The target is CoA-disulfide reductase from Eubacterium.

Target sequence: MRDNNGVEWISVNELKQIVNNGKINDYEVIDLREREEYKRRHIREAKNIPFDEFMKINDYSRVLTGRKTVIVYCVRGGSSIYAAYRLRDKGYSVKSLIGGMTEYDKYS

Starting nanobody sequence: QVQLQESGGGLVQAGGSLRLSCAASGSLSIIVFMGWYRQAPGKQREFVALSLIDGARYAGSVKGRFTISRDNAKNTVYLQMNSLEPEDTAVYYCNVMTLDGEYWGQGTQVTVSA

Backbone model:
């Protein structure tokens, strides 16, 4: 791993535009929150991979196709920025949601 | 140039405690996260603990026994290890991610005897 400066960020406003424009299926969306949080409410098309399970994955191709940019989010953005760096290390195109689901839900 | 200074390892009996420290120095940009990994002989390096901006994260095997903490003024991360078990025997590595790159310590041996 030579350069981690290329981890990209996505704002809530940008993500809401992607969802509202019907383009969310252009991305693989990963919700790193606990199962109950995911079941209660999640961003459209998101798959749930709780952070403790994410940390045990040795080969991300088992859970990601690798054909689309990955959007990762969690509750407040801490876990997702960590996950973004690890996915970037393995060559994935990835964006981390600034402020997580907490920020996303402020204007529901 | 960034240097990581790890300390606090050693030999301890089961049930005992150790506190690891890792101080980052040099030309540091903004620190994104700091954490600890470990590697036992013949095994893969595994995640132990992370200090993230919104809190700490722990591997299941150490949760409730280990506590990560951080002194941002000193760019230092700590790992308080309580109720140590022989299975915790490993080389412990400090990990620091900055905006400019990722840094790893040289490792510090922790040996837990029965």
């Amino acid at each position: 791993m030579r350069d981690n400066n290329g981890v990209e960020w996505i704002s809530v406003n940008e993500l809401k535009q992607i969802v509202n424009n019907g383009k969310i299926n252009d991305y693989e969306v990963i919700d790193l929150r606990e199962r109950e949080e995911y079941k209660r409410r999640h961003i459209r098309e998101a798959k749930n991979i709780p952070f403790d399970e994410f940390m045990k994955i040795n080969d991300y191709s088992r859970v990601l196709t690798g054909r689309k940019t990955v959007i990762v989010y969690c509750v407040r953005g801490g876990s997702s920025i960590y996950a973004a760096y690890r996915l970037r290390d393995k060559g994935y195109s990835v964006k981390s949601l600034i402020g997580g689901m907490t920020e996303y839900d402020k204007y529901s | 140039q960034v240097q990581l200074q790890e300390s606090g390892g050693g030999l301890v009996q089961a049930g005992g405690s150790l506190r690891l420290s890792c101080a980052a120095s040099g030309s540091l940009s903004i620190i994104v996260f700091m954490g600890w990994y470990r590697q036992a002989p013949g095994k893969q390096r595994e995640f132990v603990a992370l200090s993230l901006i919104d809190g700490a994260r722990y591997a299941g095997s150490v949760k409730g026994r280990f506590t990560i903490s951080r002194d941002n003024a000193k760019n230092t991360v700590y790992l308080q290890m309580n109720s140590l078990e022989p299975e915790d025997t490993a080389v412990y590595y400090c990990n620091v991610m900055t905006l400019d790159g990722e840094y790893w310590g040289q490792g510090t041996q922790v040996t837990v005897s029965a």

All structures and binding effects described here are computed predictions, and none has been measured.

## Mutant 1: L52Q/D54N

Both replacements fall in CDR2 of the nanobody. L52 rests on target G78, while D54 lies against target R76 and hydrogen bonds to the backbone of G78.

Predicted binding is much weaker, so the starting design remains the current lead. The mutant cannot be placed reliably on the target, which leaves its contacts unknown. Making a nonpolar contact polar could be costly, as could removing a negative charge beside an arginine.

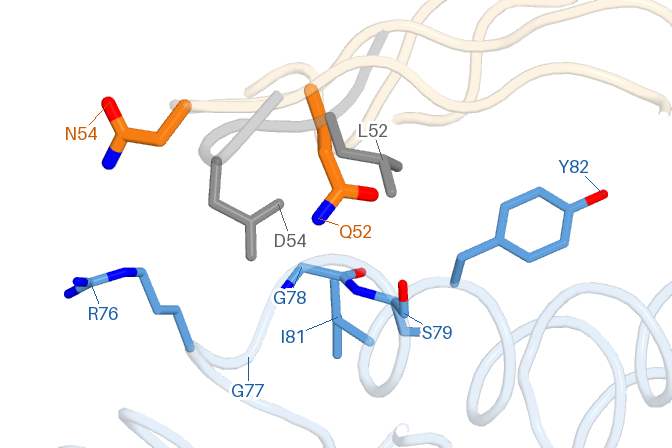
L52Q/D54N laid onto the earlier pose near target R76, G78 and S79, with old side chains gray, new ones orange and target residues blue. The close-ups each come from a single predicted structure, whose polar contacts are dashed; the text follows the consensus of the predictions, so the two can differ.

## Mutant 2: F33V/L50I

In the current lead, F33 of CDR1 lies against target Y82 and Y85, and L50 of CDR2 meets target F51 and Y82.

The pair is predicted to be strongly deleterious, and no dependable binding geometry emerges. Valine has far less reach than phenylalanine, and isoleucine branches closer to the backbone than leucine. Either change might loosen the fit against the target's aromatic rings.

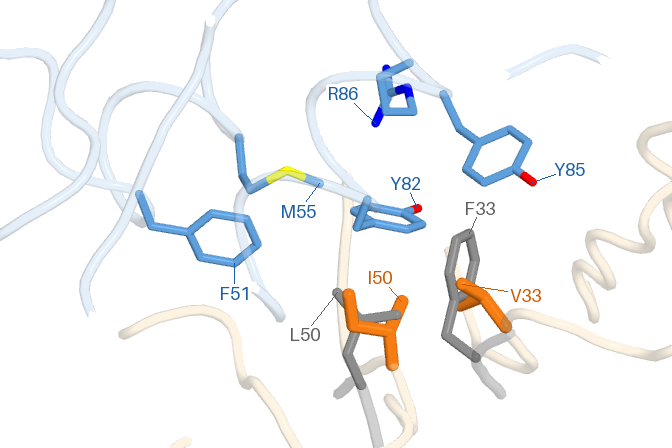
F33V/L50I with target F51, M55, Y82, Y85 and R86.

## Mutant 3: L99V/E102Q

These replacements are in CDR3. The backbone of L99 hydrogen bonds to target N5, and E102 forms a salt bridge with target R86 while sitting near the like charge of target D89.

The mutant is a far poorer predicted binder. Q102 hydrogen bonds to target D89, V99 only grazes target Y85 and R88, and binder F33 loses its contact with Y85. Relief of the charge repulsion apparently does not make up for the lost interactions.

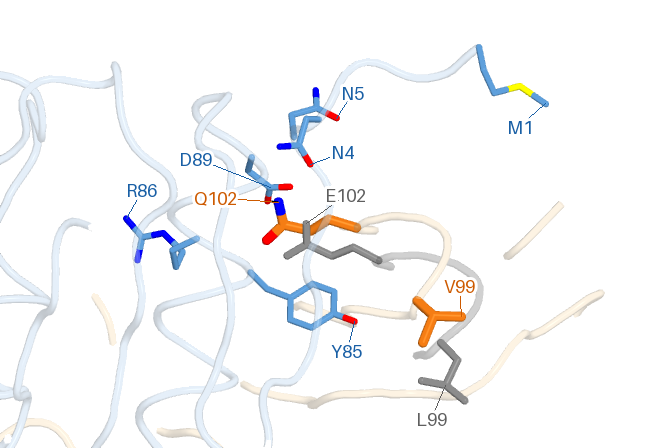
L99V/E102Q near target N5, Y85, R86 and D89.

## Mutant 4: R57Q

R57 in CDR2 has a double role, leaning on target F51 and hydrogen bonding to target S79.

Glutamine is predicted to diminish binding. It keeps the F51 contact but loses the bond to S79, perhaps because it is shorter. Binder L52 now touches target S79 and binder D100 bonds to target N4, but these gains do not seem to compensate.

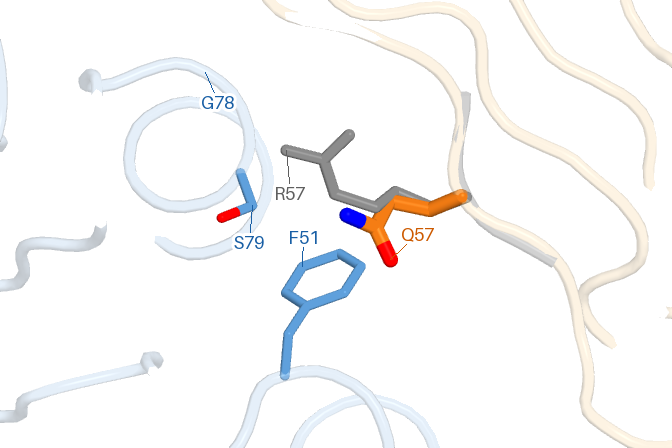
R57Q beside target F51, G78 and S79.

## Mutant 5: L50W/L99Y

Here two binder leucines become aromatic. L50 sits against target F51 and Y82, and L99 bonds through its backbone to target N5.

The predicted effect is strongly negative, and the model finds no convincing complex. Tryptophan may be too bulky for the space beside the target's rings, although the tyrosine could also contribute.

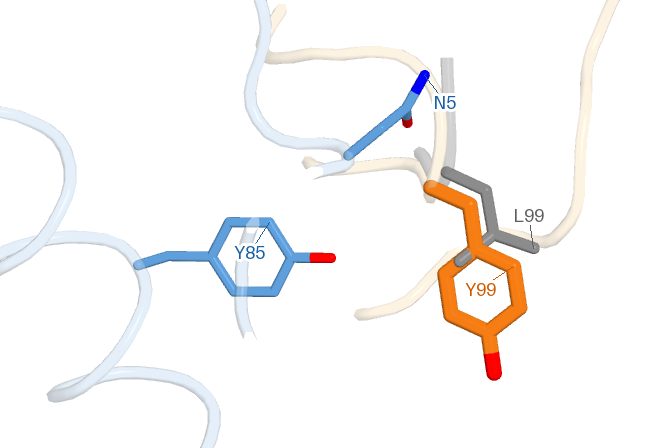
L99Y laid onto the earlier pose, with target N5 and Y85.

## Mutant 6: L52I

This replacement exchanges the CDR2 leucine that covers target G78 for its isomer.

Predicted binding is far weaker. I52 still touches G78 and also reaches target I81 and Y82, so the contacts do not explain the result. Branching next to the backbone may strain the loop. Touching more residues does not guarantee a better fit.

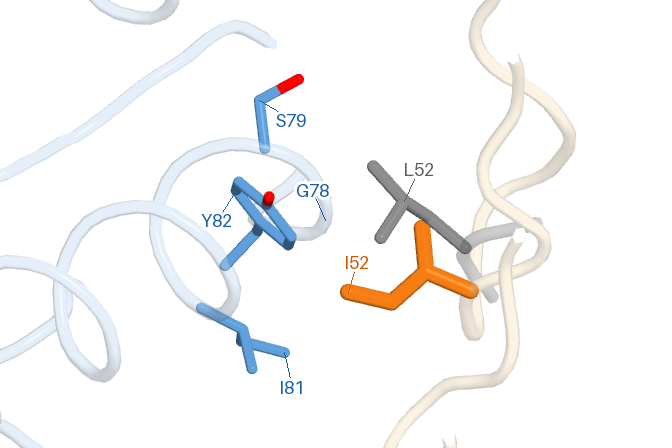
L52I with target G78, S79, I81 and Y82.

## Mutant 7: L50Y

Binder L50, which contacts target F51 and Y82, now changes alone.

Tyrosine is predicted to diminish binding sharply, and the mutant has no trustworthy placement. An aromatic ring can seem a natural partner for other rings, but this site probably lacks room for it or a partner for its hydroxyl.

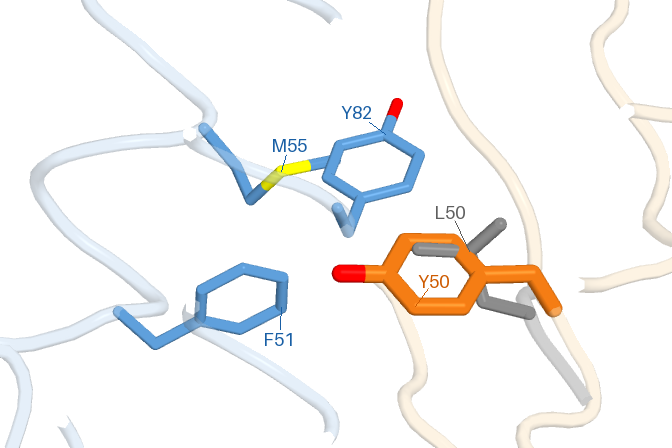
L50Y laid onto the earlier pose, near target F51, M55 and Y82.

## Mutant 8: L50I/L52F

Both replacements keep CDR2 hydrophobic. In the current lead, L50 meets target F51 and Y82, and L52 lies over target G78.

This is a much poorer predicted binder, with a geometry too uncertain to assign contacts. Glycine lets a partner come close to the target backbone, where a rigid phenyl ring may fit badly. The effect cannot be separated from that of L50I.

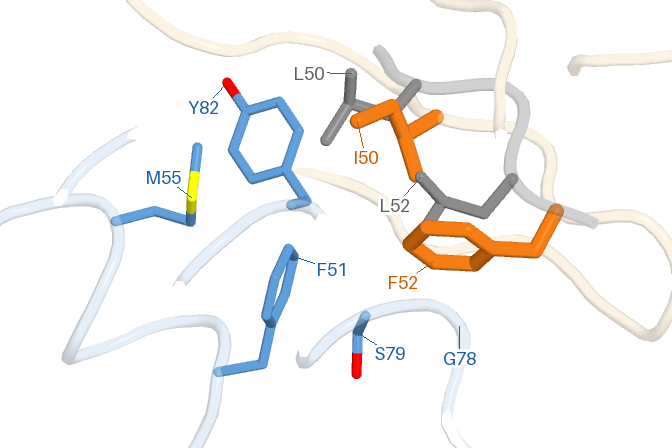
L50I/L52F with target F51, G78, S79 and Y82.

## Mutant 9: N95Y

N95, at the base of CDR3, hydrogen bonds to target R86.

The replacement is predicted to be highly deleterious, and the nanobody no longer settles into a reliable position. A plausible cause is crowding, since a large ring must fit where a small amide sits in the current lead.

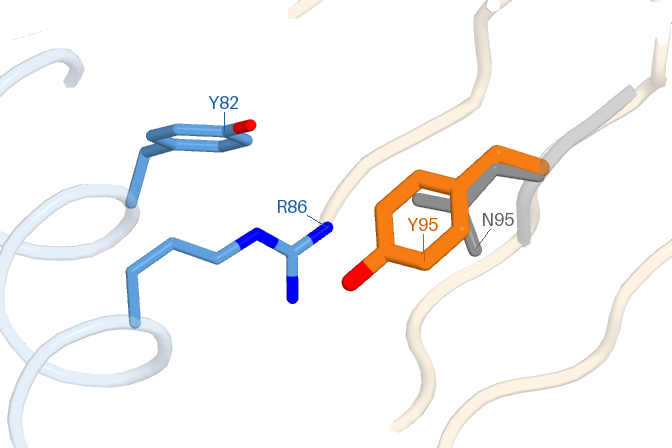
N95Y laid onto the earlier pose, beside target Y82 and R86.

## Mutant 10: L50I/R57H

Binder L50 and R57 both touch target F51. L50 also meets target Y82, and R57 bonds to target S79.

Predicted binding is much weaker, leaving the starting design as the current lead. I50 retains only Y82 and H57 only F51. Binder L52 moves from target G78 to S79, and binder D54 loses its hold on target R76 and G78. The pair appears to unseat neighbouring parts of CDR2.

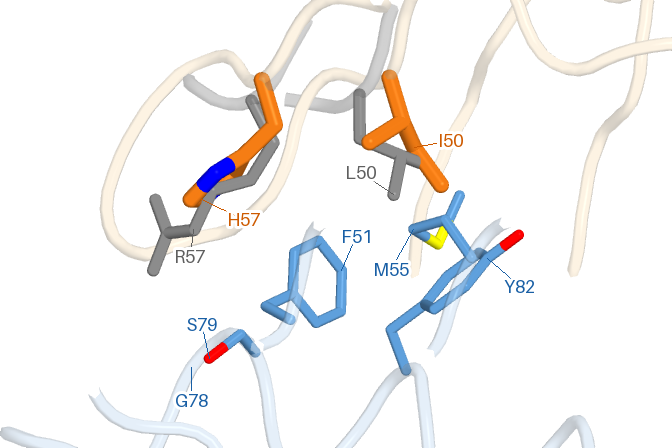
L50I/R57H with target F51, G78, S79 and Y82.

## Mutant 11: F33W

This replacement enlarges the CDR1 ring that rests on target Y82 and Y85.

It is predicted to boost binding, and F33W is carried forward into the current lead. W33 keeps both tyrosine contacts and extends to target R86. In CDR3, L99 gains a contact with target D3 and D100 a hydrogen bond to target N4. The broader ring probably covers more of the target helix while preserving the aromatic packing.

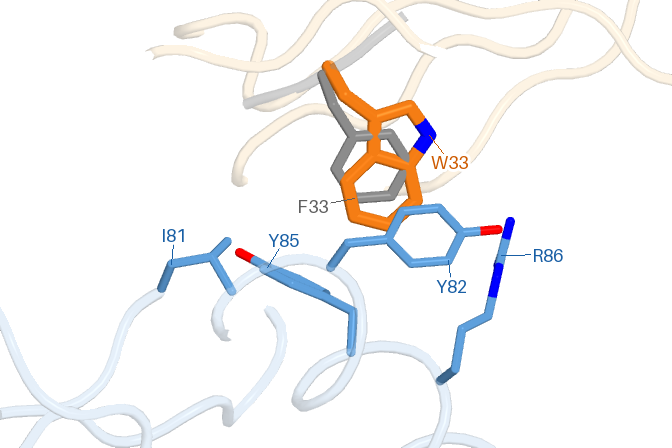
F33W with target I81, Y82, Y85 and R86.

## Mutant 12: I53H/R57Y

In CDR2, I53 only brushes target G78, whereas R57 contacts target F51 and hydrogen bonds to target S79.

Against the current lead, the predicted effect is strongly negative. H53 skims target R76, G77 and G78, and binder D54 adds packing against G78. Y57 touches F51 and S79 but makes no hydrogen bond. That loss echoes R57Q and may be part of the cause.

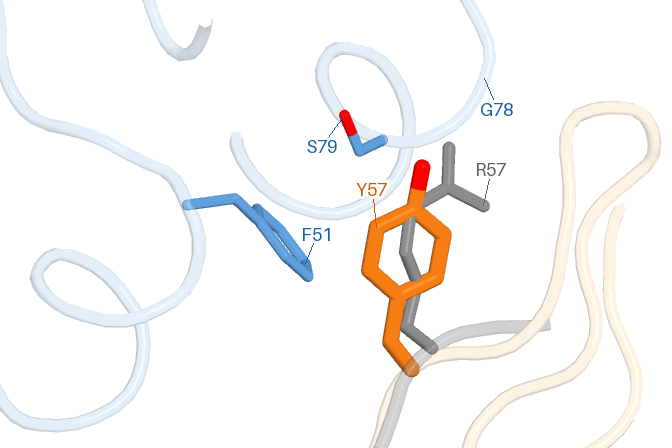
R57Y beside target F51, G78 and S79.

## Mutant 13: M97L

M97 in CDR3 lies against the ring of target Y85.

The leucine mutant is a far poorer predicted binder. L97 still touches Y85, and binder L99 loses its contact with target D3, a small change for so large an effect. Methionine's flexible, unbranched chain may follow the ring in a way leucine cannot.

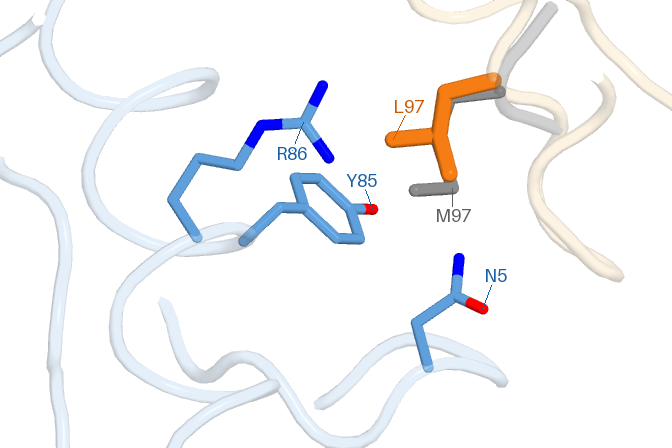
M97L with target N5, Y85 and R86.

## Mutant 14: I53Y/Y58N

Both CDR2 residues are at the margin of the interface, with I53 grazing target G78 and Y58 grazing target D52.

The pair is predicted to be beneficial and joins F33W in the current lead. Y53 hydrogen bonds to the backbone of target R76 and lies across G77 and G78, while N58 remains marginal. The contacts of binder L99 with target D3 and binder D100 with target N4 disappear. A flat ring plausibly suits the exposed backbone of the glycines, but neither replacement is tested alone, so the credit belongs to the pair.

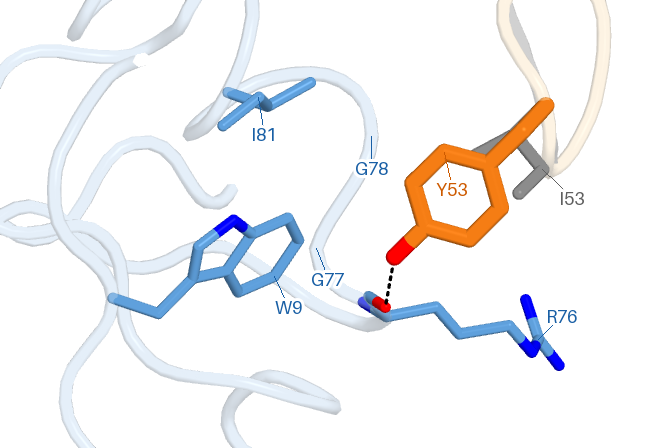
I53Y near target W9, R76, G77, G78 and I81.

## Mutant 15: L99H

L99 in CDR3 makes a backbone-to-backbone hydrogen bond with target N5.

Histidine is predicted to be neutral, and the current lead keeps leucine. H99 makes only glancing contact with target N4, N5 and Y85. The backbone bond thus seems dispensable here. This hints that E102Q matters in mutant 3, although valine and histidine need not behave alike.

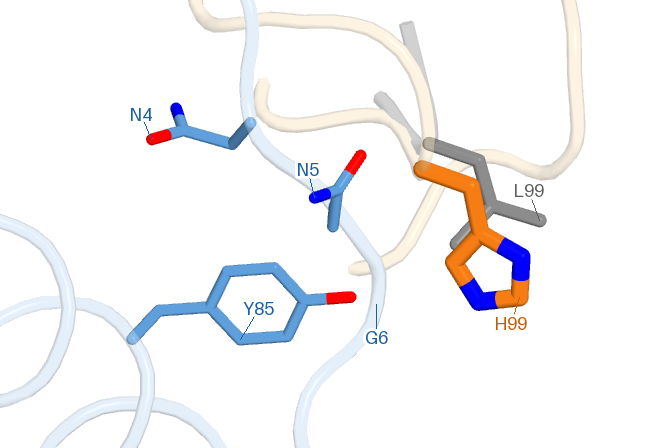
L99H with target N4, N5, G6 and Y85.

## Mutant 16: W33Y

Binder W33 spans target Y82, Y85 and R86, and this replacement gives it a smaller ring bearing a hydroxyl.

Predicted binding is much weaker. Y33 keeps both tyrosine contacts and hydrogen bonds to R86, so the contacts alone offer no explanation. Partly burying the hydroxyl may cost more in lost hydration than the new bond returns.

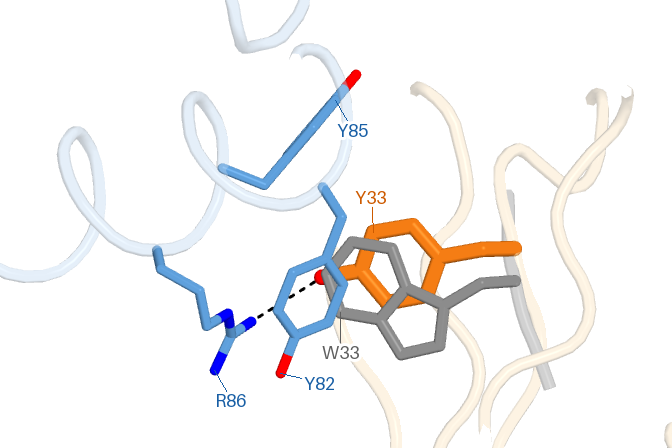
W33Y beside target Y82, Y85 and R86.

## Mutant 17: Y53R/D100V

Y53 in CDR2 covers target G77 and G78 and bonds to the backbone of target R76. D100 in CDR3 hardly reaches target N5.

Together the replacements are predicted to diminish binding greatly. R53 preserves the backbone bond but loses the glycine packing, and V100 stays peripheral. Losing the ring, or bringing a positive charge near target R76, could be responsible, though D100V may share the blame.

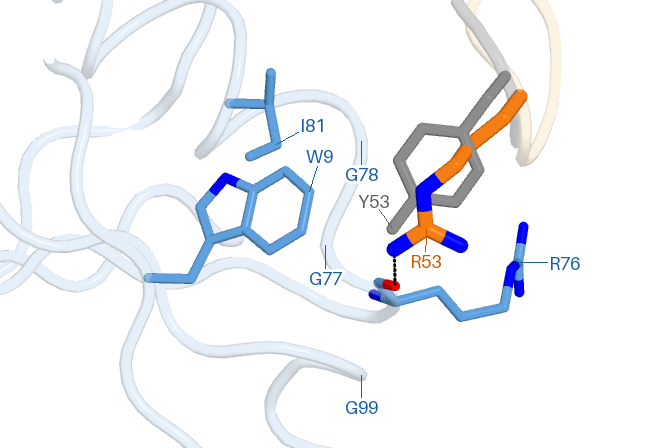
Y53R near target W9, R76, G77 and G78.

## Mutant 18: W33F

This replacement restores the starting CDR1 residue where W33 contacts target Y82, Y85 and R86.

Predicted binding is essentially unchanged, and W33 stays in the current lead. F33 holds both tyrosines but gives up R86, which gains a hydrogen bond with binder N95. That exchange may even things out. The advantage of tryptophan in mutant 11 appears to depend on the surrounding sequence, which now includes I53Y/Y58N.

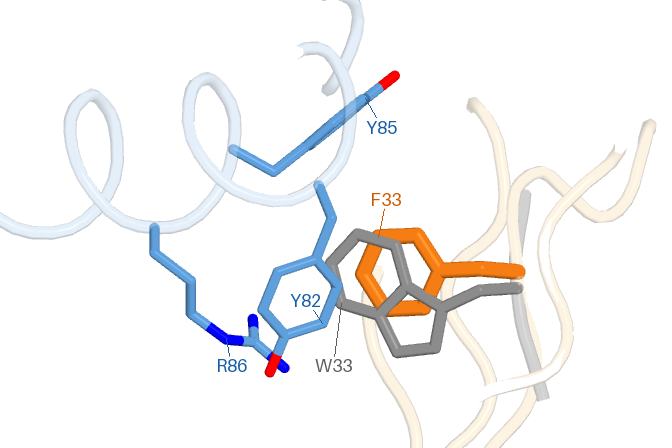
W33F with target Y82, Y85 and R86.

## Mutant 19: D54H

D54 in CDR2 lies against target R76 and hydrogen bonds to the backbone of target G78.

The predicted effect is strongly negative. H54 finds no stable contact, and the nanobody shifts. Its framework residues Q44 and E46 reach target K56, and F47 reaches target F51. Meanwhile binder Y37 loses its bond to target Y82, and binder L50 and L52 leave target F51 and G78, respectively. The small, acidic aspartate probably anchors CDR2 and helps orient the whole nanobody.

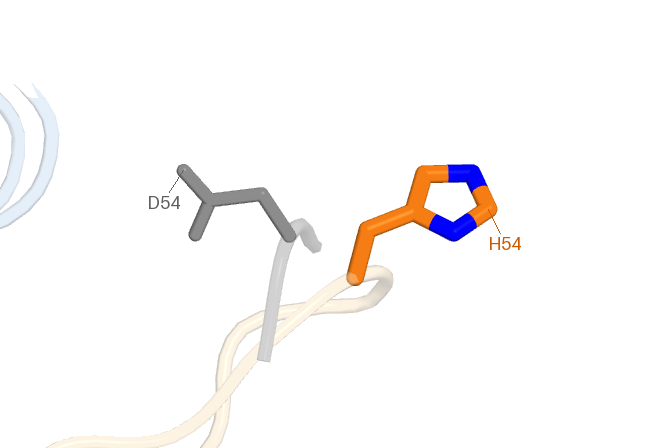
D54H, with the old binder laid onto the new pose and no target residue close enough to be drawn.

## The resulting design

The best design overall is mutant 14, which carries F33W/I53Y/Y58N. It is a better predicted binder than the starting nanobody, and its interface is modelled with moderate confidence.

Final sequence: QVQLQESGGGLVQAGGSLRLSCAASGSLSIIVWMGWYRQAPGKQREFVALSLYDGARNAGSVKGRFTISRDNAKNTVYLQMNSLEPEDTAVYYCNVMTLDGEYWGQGTQVTVSA

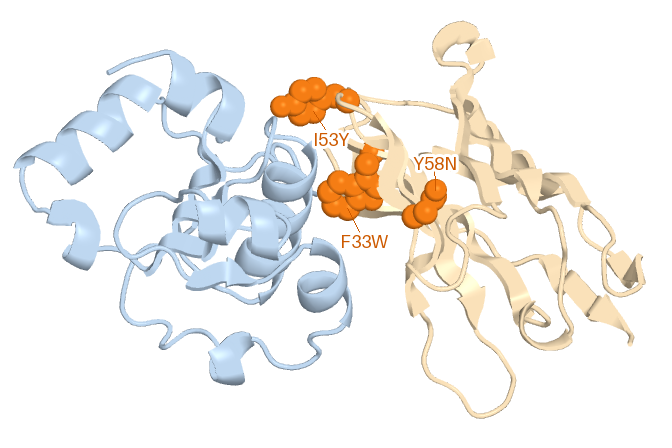
The whole final complex, with the target pale blue, the binder pale orange and the side chains of F33W/I53Y/Y58N as orange spheres.

## What this target wants from a binder

The predictions favor closely fitted, largely nonpolar side chains against target F51, Y82 and Y85. On the binder, that means tryptophan or phenylalanine at position 33, leucine at 50 and methionine at 97. Binder V32, Y37 and F47 add contacts with target Y85, Y82 and M55, respectively, but are not varied.

Along target R76 to S79, the favored CDR2 has leucine at 52, aspartate at 54 to bond with the target backbone, and arginine at 57 to reach S79. Tyrosine at 53, introduced together with asparagine at 58, covers the target glycines. In CDR3, the predictions support keeping the small N95 and, less certainly, the acidic E102 near target R86, while position 99 tolerates histidine.

The changes to avoid are bulky rings at binder positions 50 and 95, tyrosine at 33, histidine at 54, and replacements that give up the hydrogen bond at 57. Even the conservative L52I and M97L carry large predicted penalties, suggesting that this surface selects for side-chain shape as well as hydrophobicity.